The target was a polymerase beta nucleotidyltransferase domain-containing protein from the Bacteroidota/Chlorobiota group.

Target sequence: MDKIINIAINQYISLIKHSHKGIEKVILFGSYAKNNERQDSDIDIALIFDKLNENDKFDMQVQLMMLASKVDTRIEPHPFSKADYNSNTPFINEIKKTGIEIIA

Starting nanobody (VHH), numbered sequentially along the chain: QWQLVESGGGLVQAGGSLRLSCTASGFTVSDYSMGWYRQTAGNEREWVAFILDDGGTDYADSVKGRFTISRDNAKNTVYLQMNSLKPEDTAVYYCATLPLSPGREDSWGQGTPVTVSS

Structure prediction before any mutation:
Amino acid sequence: MDKIINIAINQYISLIKHSHKGIEKVILFGSYAKNNERQDSDIDIALIFDKLNENDKFDMQVQLMMLASKVDTRIEPHPFSKADYNSNTPFINEIKKTGIEIIA
Amino acid sequence: QWQLVESGGGLVQAGGSLRLSCTASGFTVSDYSMGWYRQTAGNEREWVAFILDDGGTDYADSVKGRFTISRDNAKNTVYLQMNSLKPEDTAVYYCATLPLSPGREDSWGQGTPVTVSS
Repeated sequence: MDKIINIAINQYISLIKHSHKGIEKVILFGSYAKNNERQDSDIDIALIFDKLNENDKFDMQVQLMMLASKVDTRIEPHPFSKADYNSNTPFINEIKKTGIEIIA
Repeated sequence: QWQLVESGGGLVQAGGSLRLSCTASGFTVSDYSMGWYRQTAGNEREWVAFILDDGGTDYADSVKGRFTISRDNAKNTVYLQMNSLKPEDTAVYYCATLPLSPGREDSWGQGTPVTVSS
């Protein structure tokens, strides 16, 4: 993975952890996790929260996108609750299969 | 031409302080999020601090509480105030605009070396 992309990811993770509490897991997935990225590929990051109510998901998505735009506009955050992450949906299964957990 | 010039590095004893400056020409620093980075020999460049275009700041855990990033828009300059310096802070320090891009080498300065002696 590109060293510059690693720096961008680490900057973003630091920012979101200072802004939001209760992040249990951070997972890089999509083309960058599979080493199949193009120059304009999104940097897909799954954020697993210990508590995230359905009523709060939209506002969380907006806040995470606003922070991403300040660091690197290619970053696309995907917030999930622990319950979401334990589901068997095709999207979650793909993240678990191909994702790389980032230990910050 | 876009140009960033870092200055203020040098040799300092552990526990000492330095203020680094990053002066821009060819663009206005307040239009961009800006960051400080550092690199030791044989290692990858690492993030130290950033200041967002709206003024928000954040720091790497290793420097939090010791370093302060700031901006003087009238001088088109970003600063890094480094206090309580430790030998592990020894590095070449760089400033850059965000986002970092491999195809945007002109977004980096030349670097300013900092040596912290024990």

All structures and outcomes here are in silico predictions, reflecting a model's assessment of the interface rather than measurement.

## Variant 1: D53N

The starting design served as the first reference. In its CDR2, Asp53 formed a salt bridge with the target's Lys70, and D53N replaced that carboxylate with a neutral amide. The mutation was expected to reduce affinity and was not kept. The variant had no reliable bound pose. Since asparagine is nearly the same shape as aspartate, the missing charge was the likely cause.

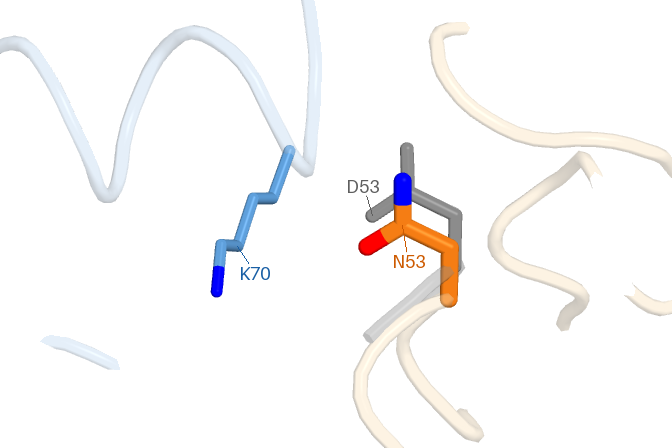
Close-up of D53N, with the old side chain in gray, the new one in orange and the target's Lys70 in blue. These views use one predicted model apiece and draw its polar contacts as dashes; a bond that most other predictions lack is treated as absent in the text.

## Variant 2: S33D

Ser33, in CDR1, was hydrogen bonded to the backbone of the target's Lys70. With S33D, affinity was expected to fall, and the reference stayed as it was. The binder could not be placed with confidence. One possible reason was that a serine hydroxyl can donate a hydrogen bond to a backbone carbonyl, whereas a charged aspartate cannot.

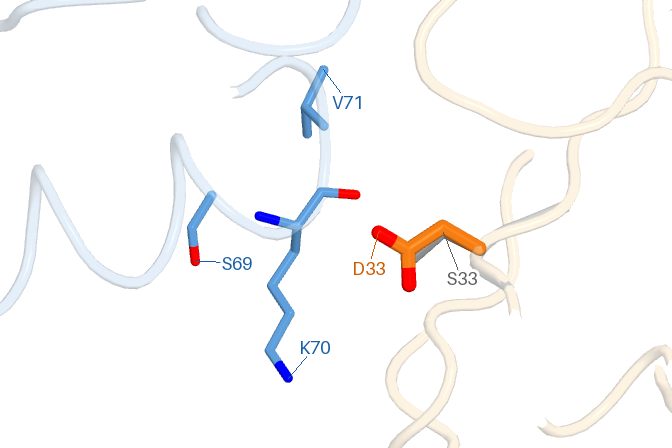
S33D laid onto the reference pose, with target residues Ser69, Lys70 and Val71.

## Variant 3: L100V

L100V shortened a CDR3 leucine that rested against Ile4 and Ile7 on the target's first helix. This was expected to reduce affinity, so leucine stayed. No dependable complex emerged. Valine is also hydrophobic, but it branches closer to the backbone and may have lacked the reach to cover the isoleucines.

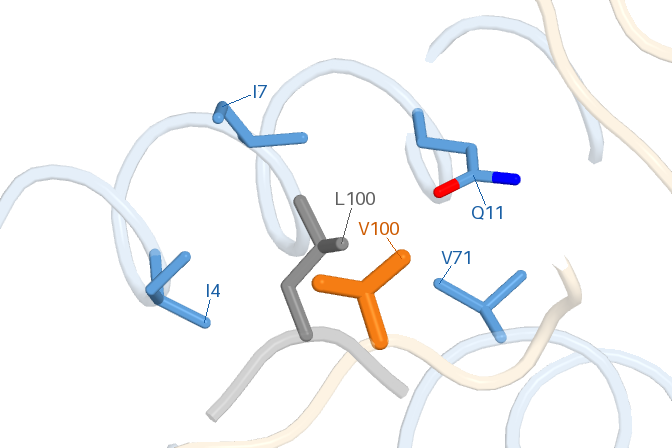
L100V beside the target's Ile4, Ile7, Gln11 and Val71.

## Variant 4: P102Y

Further along CDR3, Pro102 lay against the target's Ile4, and P102Y exchanged it for a large aromatic residue. Reduced affinity was expected, and the mutation was dropped. The pose was uncertain. The loop may have needed proline's restraint on its backbone, or there may have been too little room for tyrosine.

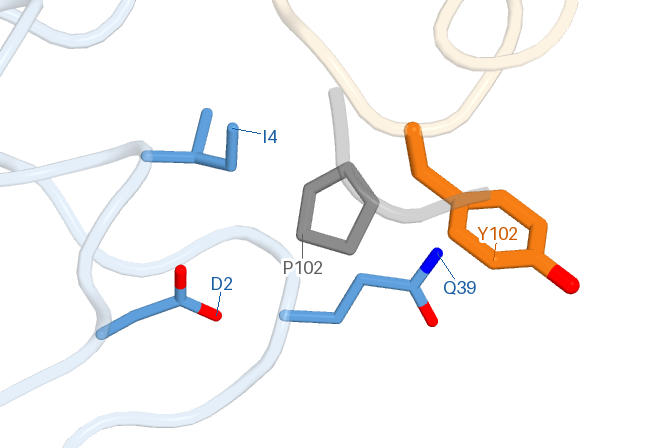
P102Y overlaid on the reference pose, near the target's Asp2, Ile4 and Gln39.

## Variant 5: L52E

Leu52, in CDR2, packed against the target's Lys70, and L52E put an acidic side chain in its place. The mutation was expected to enhance affinity, and this variant became the reference.

Glu52 kept the packing against Lys70 and added a salt bridge to it. Lysine has a hydrocarbon stem and a positive tip, and glutamate probably suited it by offering methylene groups to the one and a carboxylate to the other.

Contacts also shifted elsewhere. The binder's Trp47 and Asp58 gained packing against the target's Leu15, while framework residue Glu44 left the target's Lys3 and hydrogen bonded to its Asn6. Lys70 lost its backbone hydrogen bond with the binder's Ser33 and its salt bridge with Asp53, so the predicted gain was the net result of several changes.

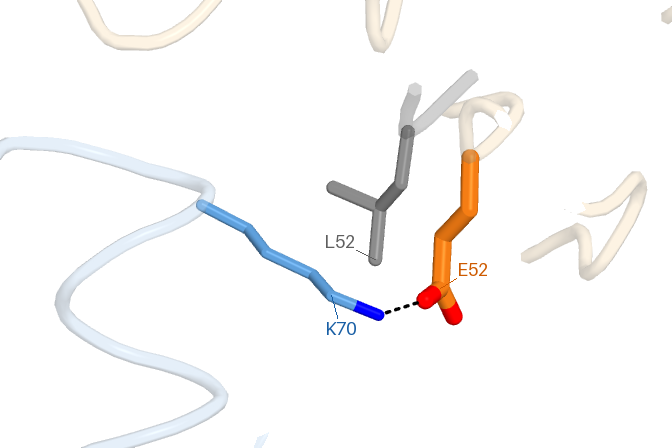
L52E next to the target's Lys70.

## Variant 6: F50E

In the new reference, Phe50 of CDR2 touched the target's Leu15 and Lys70. F50E turned its aromatic ring into another acid. A large reduction in affinity was expected, and phenylalanine was retained. The model found no convincing pose. Although Lys70 was nearby, this position also faced a leucine, where a carboxylate would probably shed water without adequate compensation.

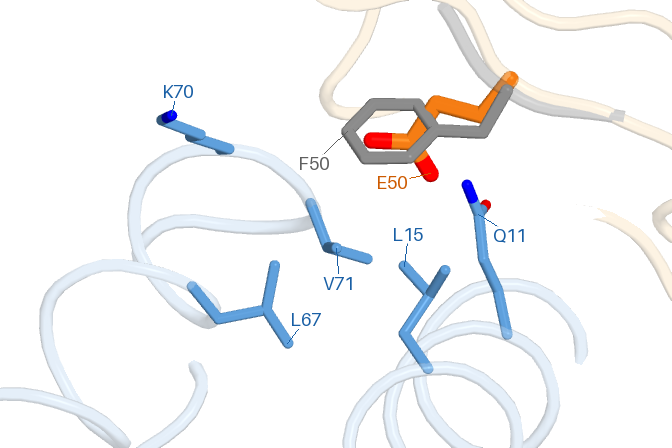
F50E laid onto the reference pose, among the target's Gln11, Leu15, Leu67, Lys70 and Val71.

## Variant 7: D58N

Asp58, in CDR2, sat against the target's Leu15 and His18 and hydrogen bonded to the histidine. D58N, which preserved its size while removing its charge, was expected to reduce affinity sharply and was discarded. No trustworthy contacts could be read from the variant. Asparagine can still form hydrogen bonds, so the result suggested that the site near His18 favored a charged acceptor.

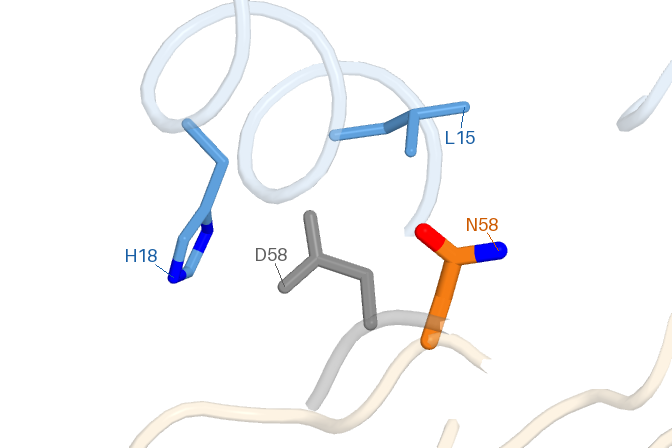
D58N with the target's Leu15 and His18.

## Variant 8: L98Q

The CDR3 residue Leu98 made a nonpolar contact with the target's Val71, and L98Q substituted a polar side chain of similar bulk. Affinity was expected to drop greatly, leaving the reference unchanged. The binding geometry was unresolved. An amide needs hydrogen bond partners that a valine side chain cannot supply, which may explain the loss.

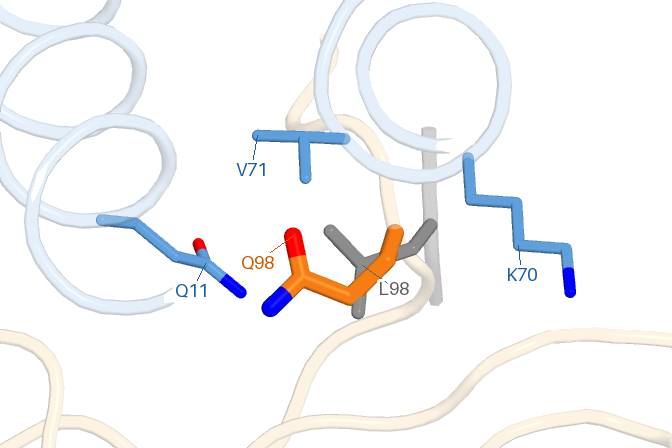
L98Q superimposed on the reference pose, with the target's Gln11, Lys70 and Val71.

## Variant 9: D58Q

D58Q replaced the binder's Asp58, the partner of the target's Leu15 and His18, with a longer, neutral amide. This was expected to reduce affinity substantially, and aspartate stayed. The complex could not be modelled reliably. Extra reach did not rescue an amide here, which strengthened the inference that the carboxylate mattered.

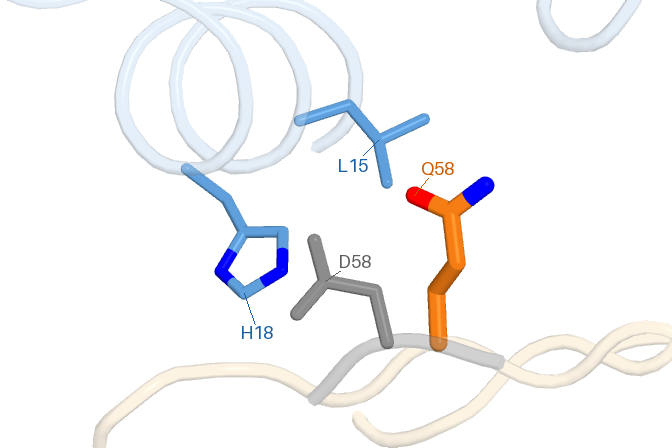
D58Q beside target residues Leu15 and His18.

## Variant 10: E52D

The binder's Glu52 both packed against the target's Lys70 and formed a salt bridge with it. E52D shortened it by a methylene group. Affinity was expected to remain about the same, and the reference kept glutamate.

Asp52 held the salt bridge but gave up the packing. The binder's Phe50 also lost contact with the target's Leu15, as did its Leu98 with the target's Val71. That either acid served about equally well suggested that charge mattered more than length at position 52.

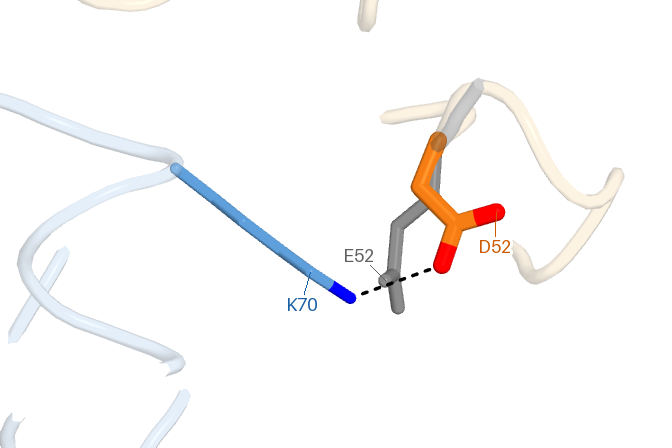
E52D alongside the target's Lys70.

## Variant 11: Y59H

Tyr59, in CDR2, only grazed the target's Ser14 and His18. Y59H gave it a smaller ring and was expected to leave affinity essentially unchanged, so it was not carried forward. His59 made only marginal contact with the target's His18. This position probably lay too far toward the edge of the interface for either ring to contribute much.

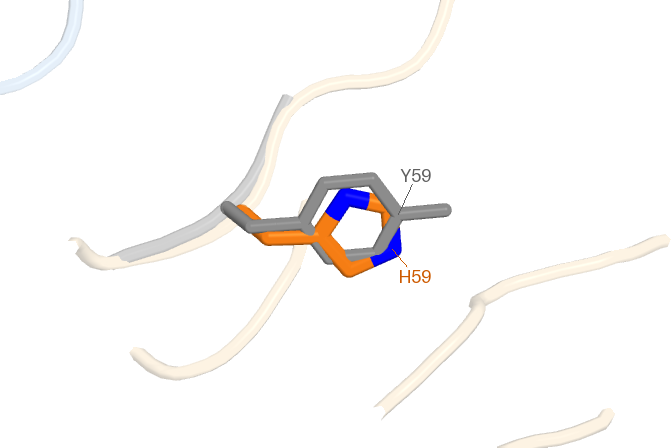
Y59H, with no target residue close enough to be drawn.

## Variant 12: P99T

Pro99 of CDR3 lay against Thr73 in a target loop. P99T replaced its ring with a branched, hydroxyl-bearing side chain. The expected result was a large reduction in affinity, and proline was kept. There was no well-defined pose. Because proline restricts its own backbone, it may have held CDR3 in a shape that fitted the target loop.

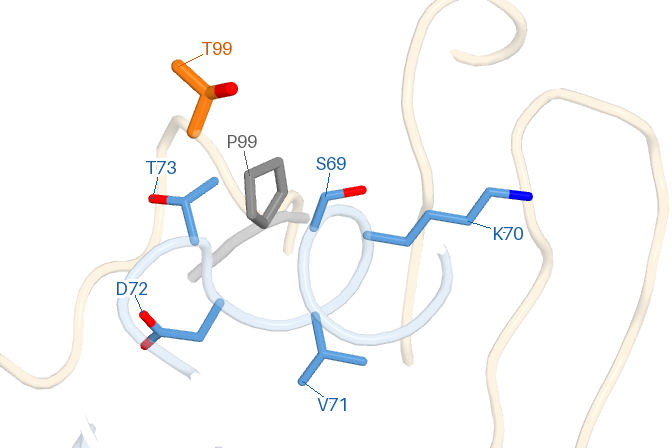
P99T laid onto the reference pose, facing target residues Ser69 through Thr73.

## Variant 13: F50S

F50S put a small polar residue where the binder's Phe50 had touched the target's Leu15 and Lys70. It was expected to reduce affinity greatly and was not adopted. The binder's placement was again uncertain. With neutral serine and charged glutamate both faring badly, the simplest shared explanation was loss of the ring's broad hydrophobic surface.

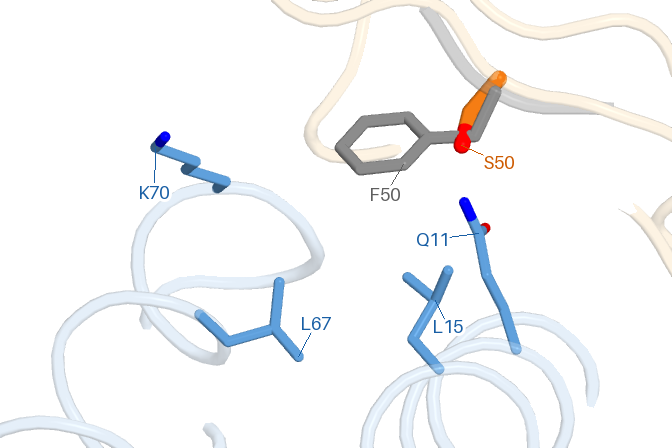
F50S overlaid on the reference pose, with the target's Gln11, Leu15, Leu67 and Lys70.

## Variant 14: P99S

P99S changed the binder's Pro99, which contacted the target's Thr73, to a small, unbranched residue. A steep fall in affinity was expected, so the reference stood. No credible pose was obtained. Serine lacks threonine's branch, so the damage from both mutations probably came from losing proline rather than from crowding.

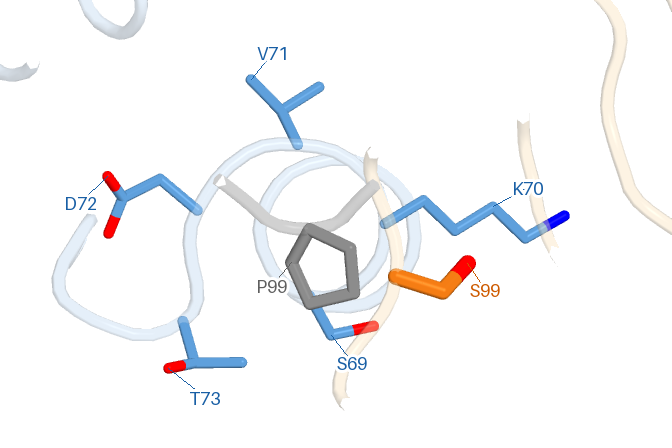
P99S placed on the reference pose, beside target residues Ser69 through Thr73.

## Variant 15: L100W

In the reference, Leu100 of CDR3 packed against the target's Ile4, Ile7 and Ala8, and its backbone hydrogen bonded to that of the target's Val71. L100W introduced a much larger, aromatic side chain. The mutation was expected to enhance affinity greatly, and L52E+L100W became the reference.

Trp100 preserved those contacts, added packing against the target's Asp72 and formed a further backbone hydrogen bond with its Thr73. At the target's Lys70, the binder's Asp53 and Asp54 gained salt bridges and Pro99 gained packing, while the binder's Leu98 lost contact with Val71.

The indole probably filled the space between the target's first helix and its loop more fully, seating CDR3 so that the backbones paired better. This reading also fitted the predicted loss with the smaller valine.

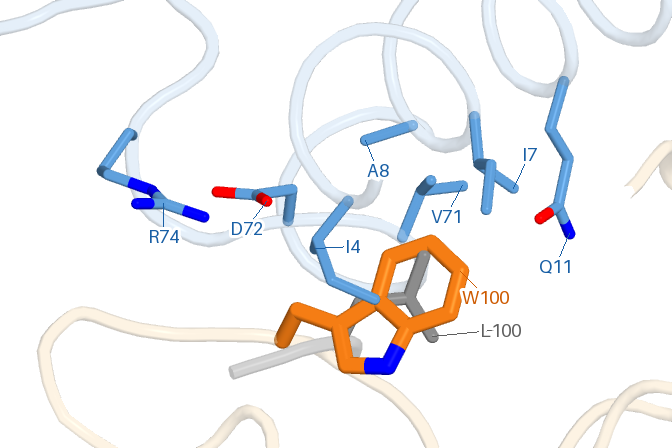
L100W among the target's Ile4, Ile7, Ala8, Gln11, Val71, Asp72 and Arg74.

## Variant 16: P99S

With Trp100 beside it, the binder's Pro99 now touched the target's Ser69, Lys70, Val71 and Thr73. In this setting, P99S was again expected to reduce affinity severely and was rejected. The variant yielded no reliable complex. Tryptophan apparently could not make up for the rigidity or close fit that proline provided.

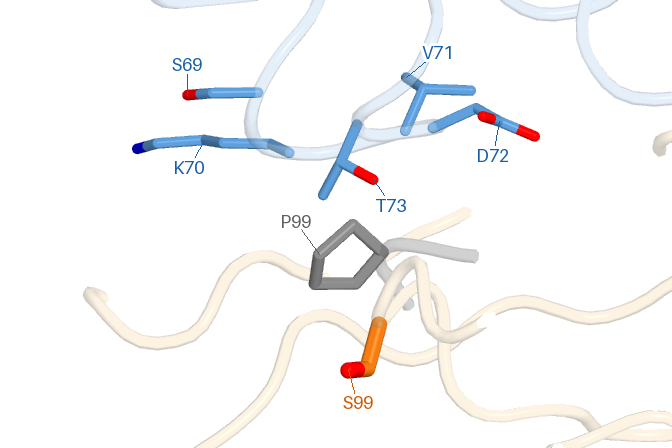
P99S laid onto the pose of the Trp100 reference, with target residues Ser69 through Thr73.

## Variant 17: D58I

The binder's Asp58 still contacted the target's Leu15 and His18, with a hydrogen bond to the latter. D58I made the position hydrophobic and branched. Affinity was expected to be much reduced, and aspartate remained. The pose was too uncertain to interpret. Isoleucine might have suited Leu15, but its side chain could not hydrogen bond, and like both amides it lacked the charge this site seemed to favor.

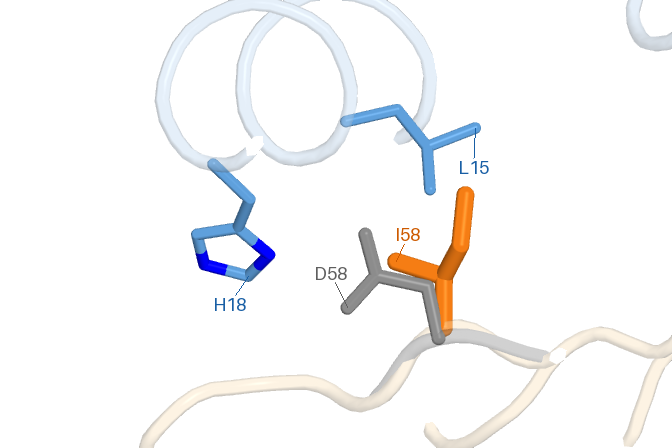
D58I superimposed on the reference pose, near the target's Leu15 and His18.

## Variant 18: G103Q

Gly103, in CDR3, only brushed the target's Gln39, and G103Q added a long polar side chain. This was expected to reduce affinity strongly, so glycine was kept. The model did not settle on a pose, and the original slight contact did not explain so large an effect. Glycine may have allowed a loop conformation that glutamine could not easily adopt.

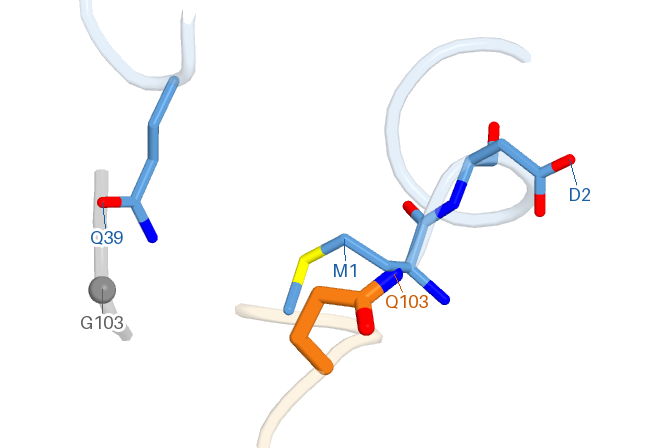
G103Q laid onto the reference pose, with the target's Met1, Asp2 and Gln39.

## The final design and the target's preferences

The best design was L52E+L100W, whose mutations together were expected to enhance affinity greatly over the start. Its interface was predicted with confidence.

Final sequence: QWQLVESGGGLVQAGGSLRLSCTASGFTVSDYSMGWYRQTAGNEREWVAFIEDDGGTDYADSVKGRFTISRDNAKNTVYLQMNSLKPEDTAVYYCATLPWSPGREDSWGQGTPVTVSS

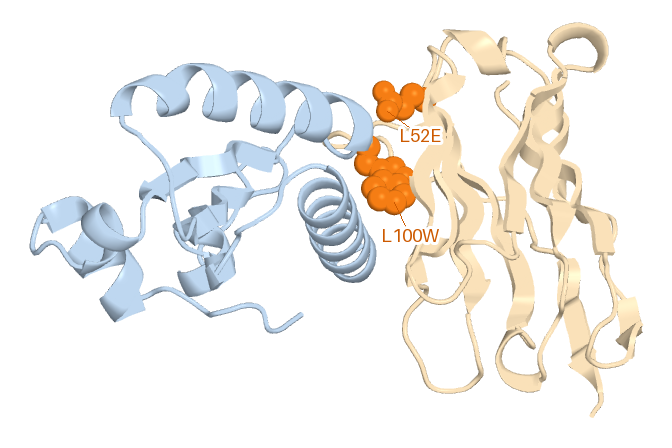
The whole final complex, with the target in pale blue, the binder in pale orange and the side chains changed by L52E+L100W as orange spheres.

The predictions favored a large hydrophobic side chain at binder position 100, where tryptophan spanned the target's Ile4, Ile7, Ala8 and Asp72 while its backbone paired with Val71 and Thr73. They also favored acids around the target's Lys70: glutamate or aspartate at binder position 52, supported by Asp53 and Asp54.

Along the target's first helix, the preferred binder residues were an aromatic Phe50 against Leu15 and an acidic Asp58 against His18. Framework residues Tyr37, Glu44, Arg45, Trp47, Asp61 and Trp108 also contacted this helix, although none was varied.

The changes to avoid in the binder, according to the predictions, were neutralizing Asp53 or Asp58, making Phe50 or Leu98 polar, shrinking residue 100, and replacing Pro99, Pro102 or Gly103, which probably shaped CDR3. Acids at positions 33 and 50 were also disfavored despite lying near the target's Lys70, so added negative charge was expected to enhance affinity only at position 52, where it formed a salt bridge with the lysine.